An arginine on one helix of the target, a PepSY propeptide and peptidase M4 protein from Rhizobium, lies where two helices of an 83-residue minibinder meet its surface.

Target sequence: MMIAGSTLTLLLMVAAHSPASADADNRPRHEQDMERQRIRDDVERGVTKSLATLRQIVLARVAGQIVSTKPDREDDRLIYEFRILRDDNRMIEVEVDAASGDILEIENE

Starting binder sequence: DQLDDKQFEIEQLQDMIKRAIKQSKSPEVQKVLISMYIMLIALQKFVKKMKEEGDNDEDEIKAIQKIIDKIYEEFEKLKKAAQ

A model of the two together, with the target as the first chain:
């Protein structure tokens, strides 16, 4: 059960250098960091389900490969938009309530 | 922005893996989880570089998603084995 060797070799091929830029505007980044921290805290407290759990809920309903996961906050309600590529190459969008796991919308693109 | 979405998902996986490391009672499981965490850090740096350069190469984005999917898959195997 050794995954480390194969995993490490792959990561060395994609490693990147990312120096910080001093001239960047911090306001959108600060708000994004606060939202990401809120999401993290809510999962820890059990207020919302983890992303791993929500992926399982969605894939049980819509078979395919999730190609995109996007959080969206509507008022205080966290919603995830998943885009799923089906084996017939159709793209399906699924919106899920992060707290309940309820599927709110399924839409063909 | 697809890279923003990948960055978000990588961060969520990092948090999940950190929590699993803290909760694990098995040094062998912890070693695997730490390897996943290291892989996610390297992936995060790669995504940040793509964002800074304005690089939206679809093949690279698909490769990022394949790595993410593999980590979810391996994590579920570890959870099942721990039961």
């Amino acid at each position: 059960m050794m995954i480390a060797g194969s995993t490490l070799t792959l990561l060395l091929m994609v490693a990147a250098h990312s120096p910080a830029s001093a001239d960047a505007d911090n306001r959108p980044r600060h708000e994004q960091d606060m939202e990401r921290q809120r999401i993290r805290d809510d999962v820890e407290r059990g207020v919302t389900k983890s992303l791993a759990t929500l992926r399982q809920i969605v894939l049980a309903r819509v078979a395919g490969q999730i190609v995109s996961t996007k959080p969206d906050r509507e008022d205080d309600r966290l919603i995830y938009e998943f885009r799923i590529l089906r084996d017939d190459n159709r793209m399906i969008e699924v919106e899920v309530d992060a707290a309940s796991g309820d599927i709110l919308e399924i839409e063909n693109e | 922005d697809q890279l923003d979405d990948k960055q978000f998902e990588i961060e969520q996986l990092q948090d999940m893996i950190k929590r699993a490391i803290k909760q694990s009672k098995s040094p062998e499981v912890q070693k695997v989880l730490i390897s996943m965490y290291i892989m996610l850090i390297a992936l995060q740096k790669f995504v940040k570089k793509m964002k800074e350069e304005g690089d939206n190469d679809e093949d690279e984005i698909k490769a990022i998603q394949k790595i993410i999917d593999k980590i979810y898959e391996e994590f579920e195997k570890l959870k099942k084995a721990a039961q």

This arginine, R55, forms salt bridges with E9 on the binder's first helix and D69 on its third, while binder Y72 rests against it. The first helix also reaches target R36, R40 and a strand around T69, and the second lies along the target's N-terminal stretch. All structures here are computed, as is every verdict on whether an edit helps, harms or preserves binding; nothing is measured.

The first variant carries Y72L, on the binder's third helix, and in silico it looks like a large downgrade. The tyrosine lies against target A52 and R55, and with leucine the binder no longer settles into a reliable pose. A broad aromatic ring can cover both an alanine and the flank of an arginine, which a shorter, branched side chain probably cannot. Y72 stays.

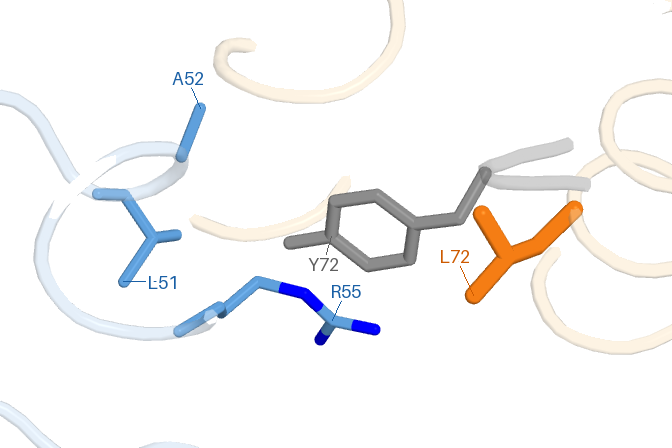
Y72L, with the old side chain in gray, the new one in orange, and target L51, A52 and R55 in blue. In every panel, a dashed line is a polar contact in that particular model; the text goes by what most predictions agree on, which may be fewer bonds.

Following E52L, on the second helix, the target is predicted to be bound less well than by the starting design. The glutamate has no lasting partner, and the leucine only grazes target A20 and A22. Elsewhere, binder D5 and R19 gain contacts with target S68 and E44, while binder E74 leaves target I3. These changes do not clearly explain the decline, and the edit is dropped.

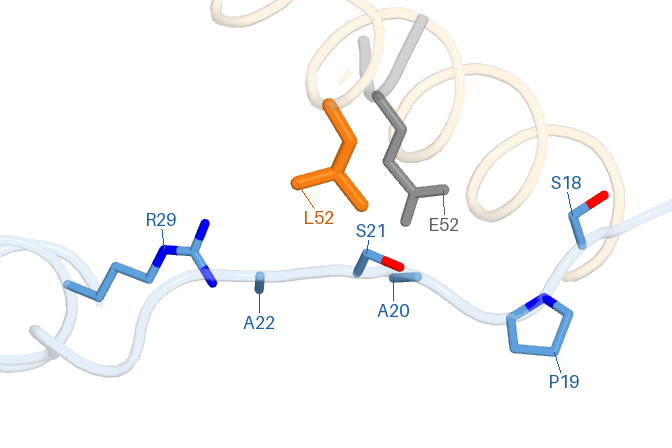
E52L beside target S18 through A22 and R29.

The F8Q variant's predicted affinity for the target falls sharply. F8, on the first helix, nestles among target R36, I39, P71 and Y80, where helix and strands come together. With glutamine, no dependable complex emerges. A flexible polar amide is probably a poor substitute for a ring in this largely hydrophobic pocket, and F8 is kept.

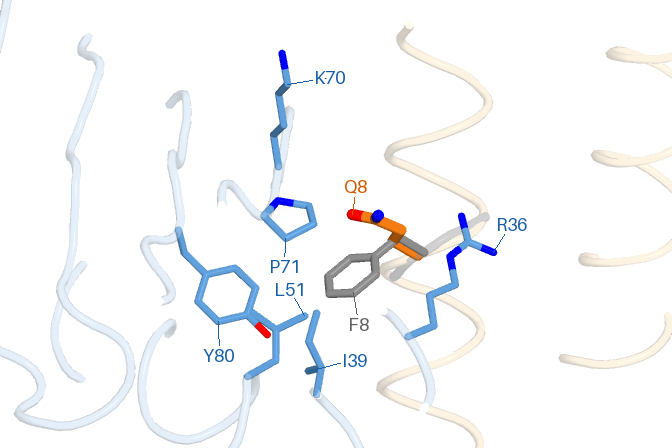
F8Q laid onto the earlier pose, among target R36, I39, P71 and Y80.

Checked in silico, E9A also looks like a large downgrade. The first-helix glutamate lies against target L51 and pairs with R55. Alanine has neither its reach nor its charge, which may be why the binder's placement becomes uncertain. The starting sequence remains the best design so far.

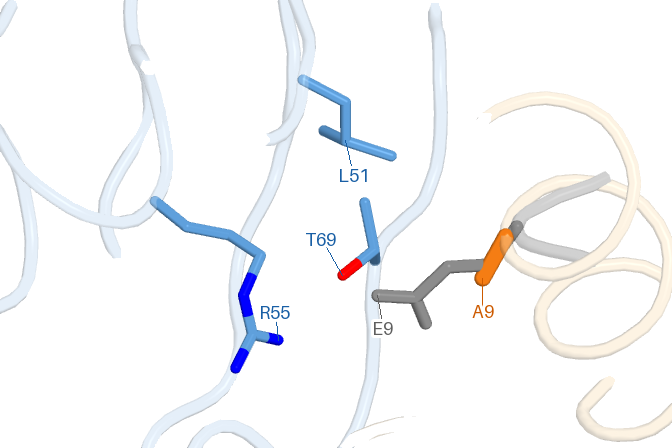
E9A laid onto the earlier pose, with target L51, R55 and T69.

After D5L, near the start of the first helix, the target is expected to be bound better than by the best design so far. Aspartate touches target T69 and K70, whereas leucine rests on K70 alone, plausibly suiting the hydrocarbon part of the lysine. The binder also shifts: its R19 meets target E44, while its M39 and E74 part from target L11 and I3. The gain could come from either the local fit or the shift. D5L is carried forward.

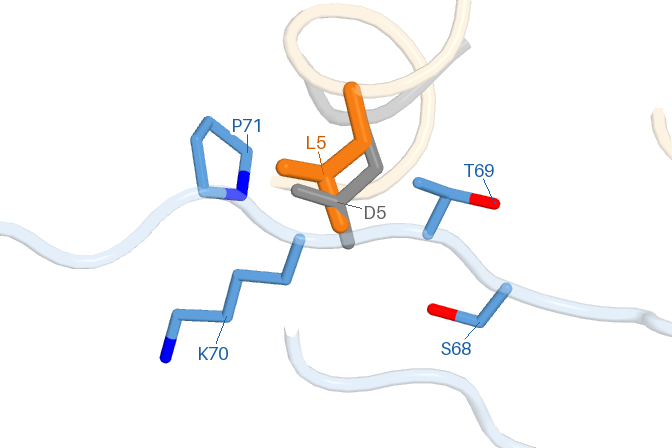
D5L next to target S68, T69, K70 and P71.

The F8D variant's computed affinity drops far below that of the D5L design. The ring that fits among target R36, I39, P71 and Y80 is gone, and no convincing pose remains. Aspartate could in principle pair with R36, but together with F8Q, this result suggests that the pocket needs nonpolar bulk. F8 stays.

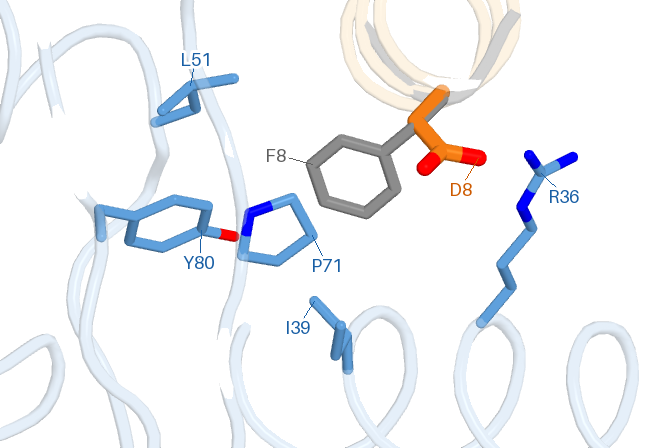
F8D laid onto the earlier pose, with target R36, I39, P71 and Y80.

Evaluated in silico, D15Y looks like a wash. The first-helix aspartate lies against target R40 and forms a salt bridge with it. Tyrosine gives up the bridge but still leans on R40 in a shifted pose, so contact between ring and arginine may repay the lost charge pairing. With nothing gained, D15 is retained.

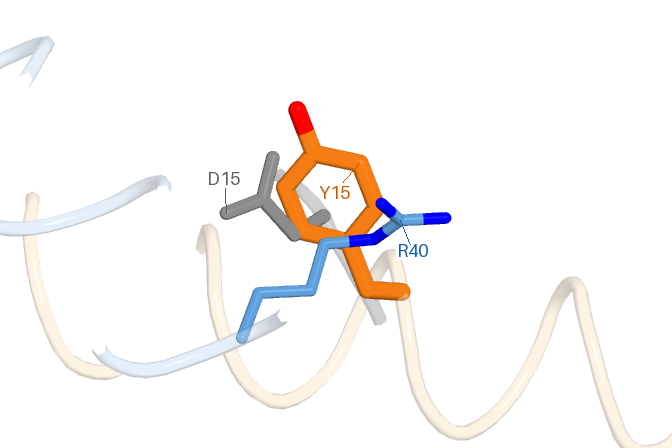
D15Y beside target R40.

Following D4G and Y72Q together, the target is predicted to be bound far worse than by the best design so far. Binder D4 hydrogen-bonds through its backbone to target R36, and Y72 covers target A52 and R55; the variant has no trustworthy pose. Glycine may loosen the first helix, and losing the ring echoes Y72L, but the effects cannot be separated. Neither edit is kept.

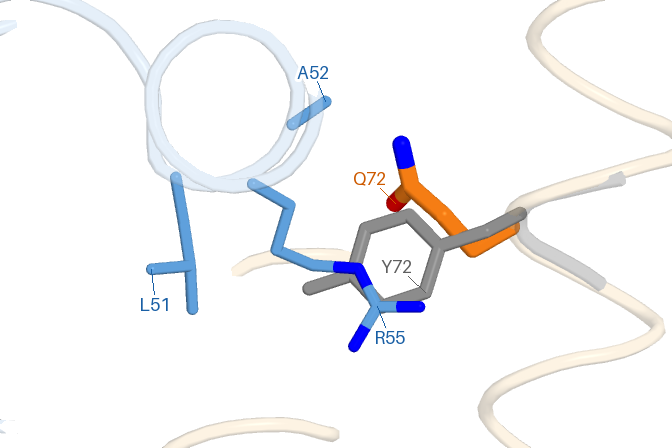
Y72Q laid onto the earlier pose, facing target L51, A52 and R55.

With D15F and D69L, the variant's modelled affinity decreases steeply. Binder D15 pairs with target R40 and binder D69 with R55, and once both turn hydrophobic, the complex is poorly defined. Leaving these arginines short of polar partners is a plausible cause, although either edit might account for most of the loss. Both are discarded.

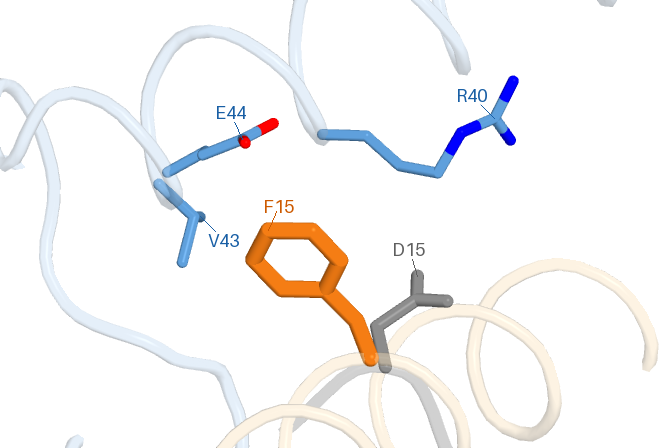
D15F near target R40, V43 and E44.

Tried alone in silico, D15L looks like a major downgrade. The salt bridge to target R40 is removed, and the binder finds no settled position. Since tyrosine is tolerated here, lost charge is unlikely to be the whole reason. R40 seems to accept a carboxylate or a polar aromatic ring, and leucine offers neither. D15 stays.

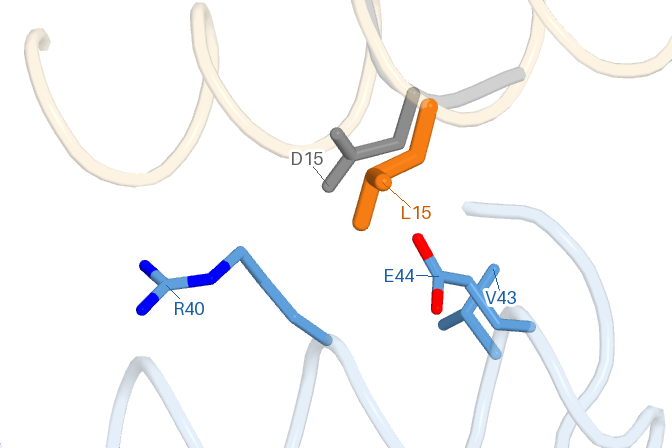
D15L with target R40, V43 and E44.

After D69N, on the third helix, the target is expected to be bound far better than by the best design so far. The salt bridge to target R55 becomes a hydrogen bond, and the asparagine also bonds to the backbone of target I66. An amide can donate hydrogen bonds as well as accept them, which may let it link the arginine to the strand as aspartate cannot. As the pose adjusts, binder Q65 settles against target V67, and binder E9 trades its contact with target L51 for a hydrogen bond to T69. D69N joins D5L.

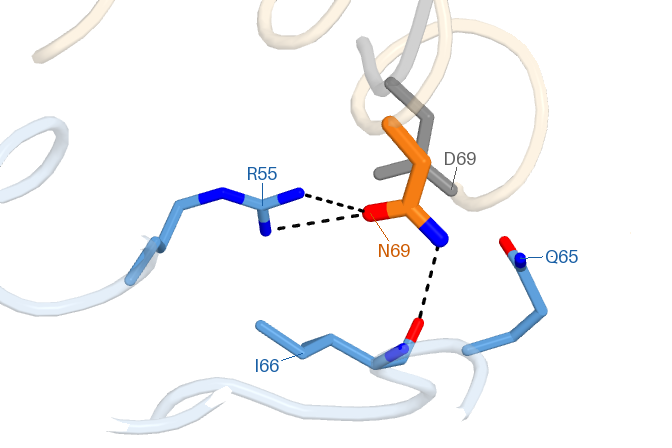
D69N among target R55, Q65 and I66.

The predicted affinity of the variant combining M16D and E76V increases. On the first helix, M16 rests on target A52, while aspartate only brushes V43, S50, L51 and A52. On the third, valine loses the glutamate's hydrogen bond to target Q56 but stays against that residue. Binder F75 now reaches target A52, perhaps taking over from the methionine. Neither edit can be credited alone, and both are carried forward.

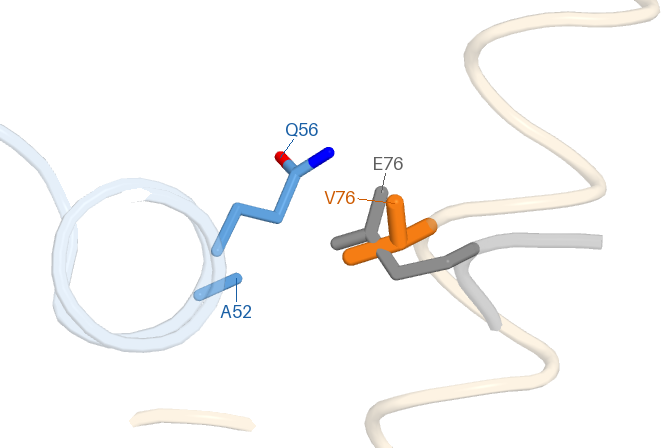
E76V beside target A52 and Q56.

Checked in silico, N69E looks like a downgrade. Glutamate restores a salt bridge to target R55 and touches I66, but loses the hydrogen bond to the I66 backbone. The binder moves, its D16 bonding to the backbone of target A52 and its E9 losing the bridge to R55. An acid at position 69 may compete with E9 for the arginine while serving the strand less well. N69 is kept.

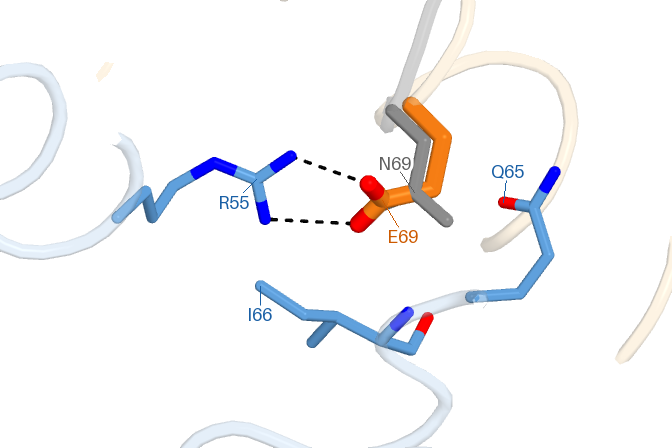
N69E with target R55, Q65 and I66.

Following R19W and Y72Q, binding is predicted to be much weaker than for the best design so far. Binder R19 lies on target V43 and pairs with E44, whereas tryptophan finds no consistent partner. Glutamine at 72 keeps the tyrosine's contacts with target A52 and R55 but not L51. In the shifted pose, binder D15 and D16 pair with target R36 and R40, and binder E9 bonds to the T69 backbone. These gains apparently fall short, as F8 also leaves target R36 and E9 loses R55. Either edit could be responsible, and both are dropped.

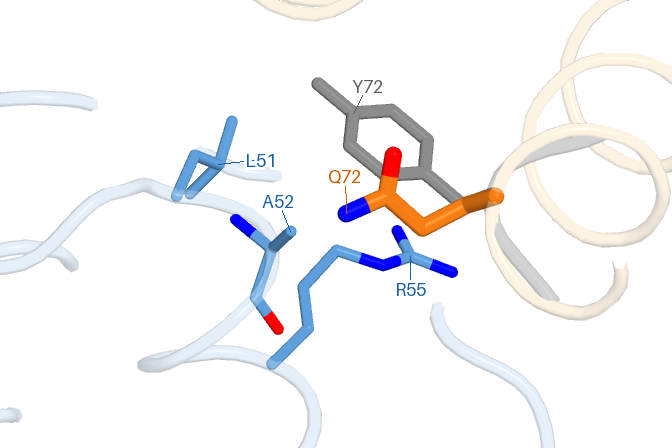
Y72Q with the old binder laid onto the new pose, by target L51, A52 and R55.

With E9K and D15N, computed affinity decreases greatly. Binder E9 pairs with target R55 and hydrogen-bonds to T69, while D15 pairs with target R40; the variant cannot be placed with any certainty. Lysine would bring a positive charge up to R55, and asparagine cannot form a salt bridge with R40. Both may contribute, and neither is kept.

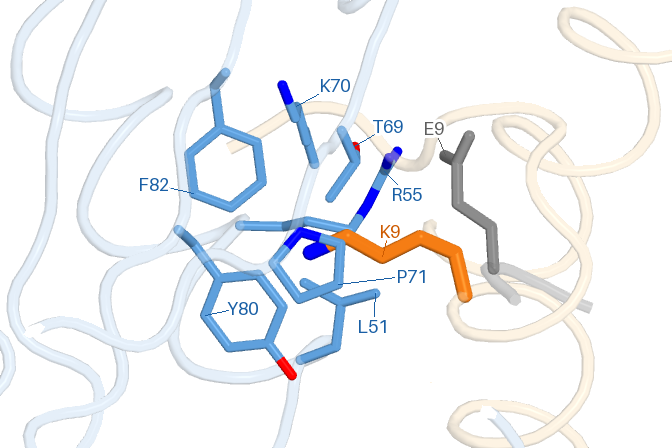
E9K laid onto the earlier pose, with target residues including L51, R55, T69 and Y80.

Examined in silico, E9S with D15Y looks like a large downgrade. The same salt bridges to target R55 and R40 are removed, and again no reliable pose forms. On earlier designs D15Y alone is neutral and E9A very harmful, so suspicion falls on the short serine, though this variant does not isolate it. Both edits are set aside.

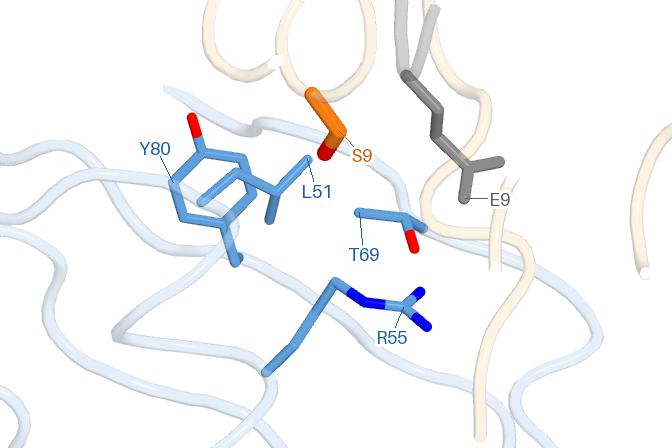
E9S laid onto the earlier pose, near target L51, R55, T69 and Y80.

The best design overall carries D5L, M16D, D69N and E76V. It is predicted to bind far better than the start, through a confidently modelled interface built from its first and third helices.

Final binder sequence: DQLDLKQFEIEQLQDDIKRAIKQSKSPEVQKVLISMYIMLIALQKFVKKMKEEGDNDEDEIKAIQKIINKIYEEFVKLKKAAQ

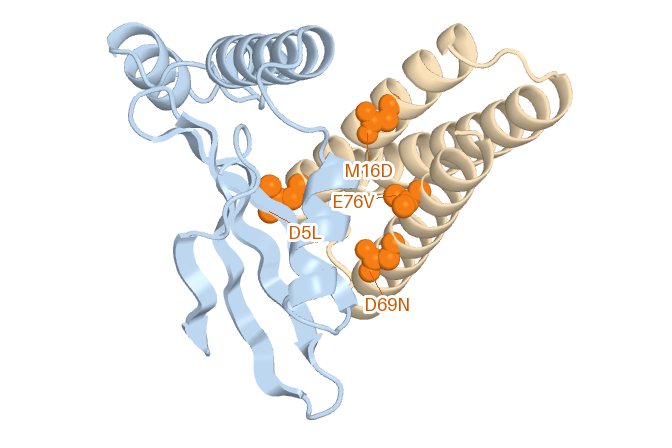
The final complex, with the target pale blue, the binder pale orange, and side chains that differ from the start as orange spheres.

Against this target, the predictions favor aromatic anchors on the binder: F8 in the pocket of target R36, I39, P71 and Y80, and Y72 across target L51, A52 and R55. Around R55 they favor glutamate at binder position 9 and a neutral amide at 69 that also reaches the target's I66 backbone. Leucine suits position 5 against target K70, and aspartate or tyrosine suits position 15 against target R40. Binder R19 opposite target E44, and D16 together with V76, are supported only by combined edits. The predictions argue against polar replacements at 8, losing the ring at 72, short or positive side chains at 9, leucine at 15 or 52, and an acid at 69, even though it forms a salt bridge.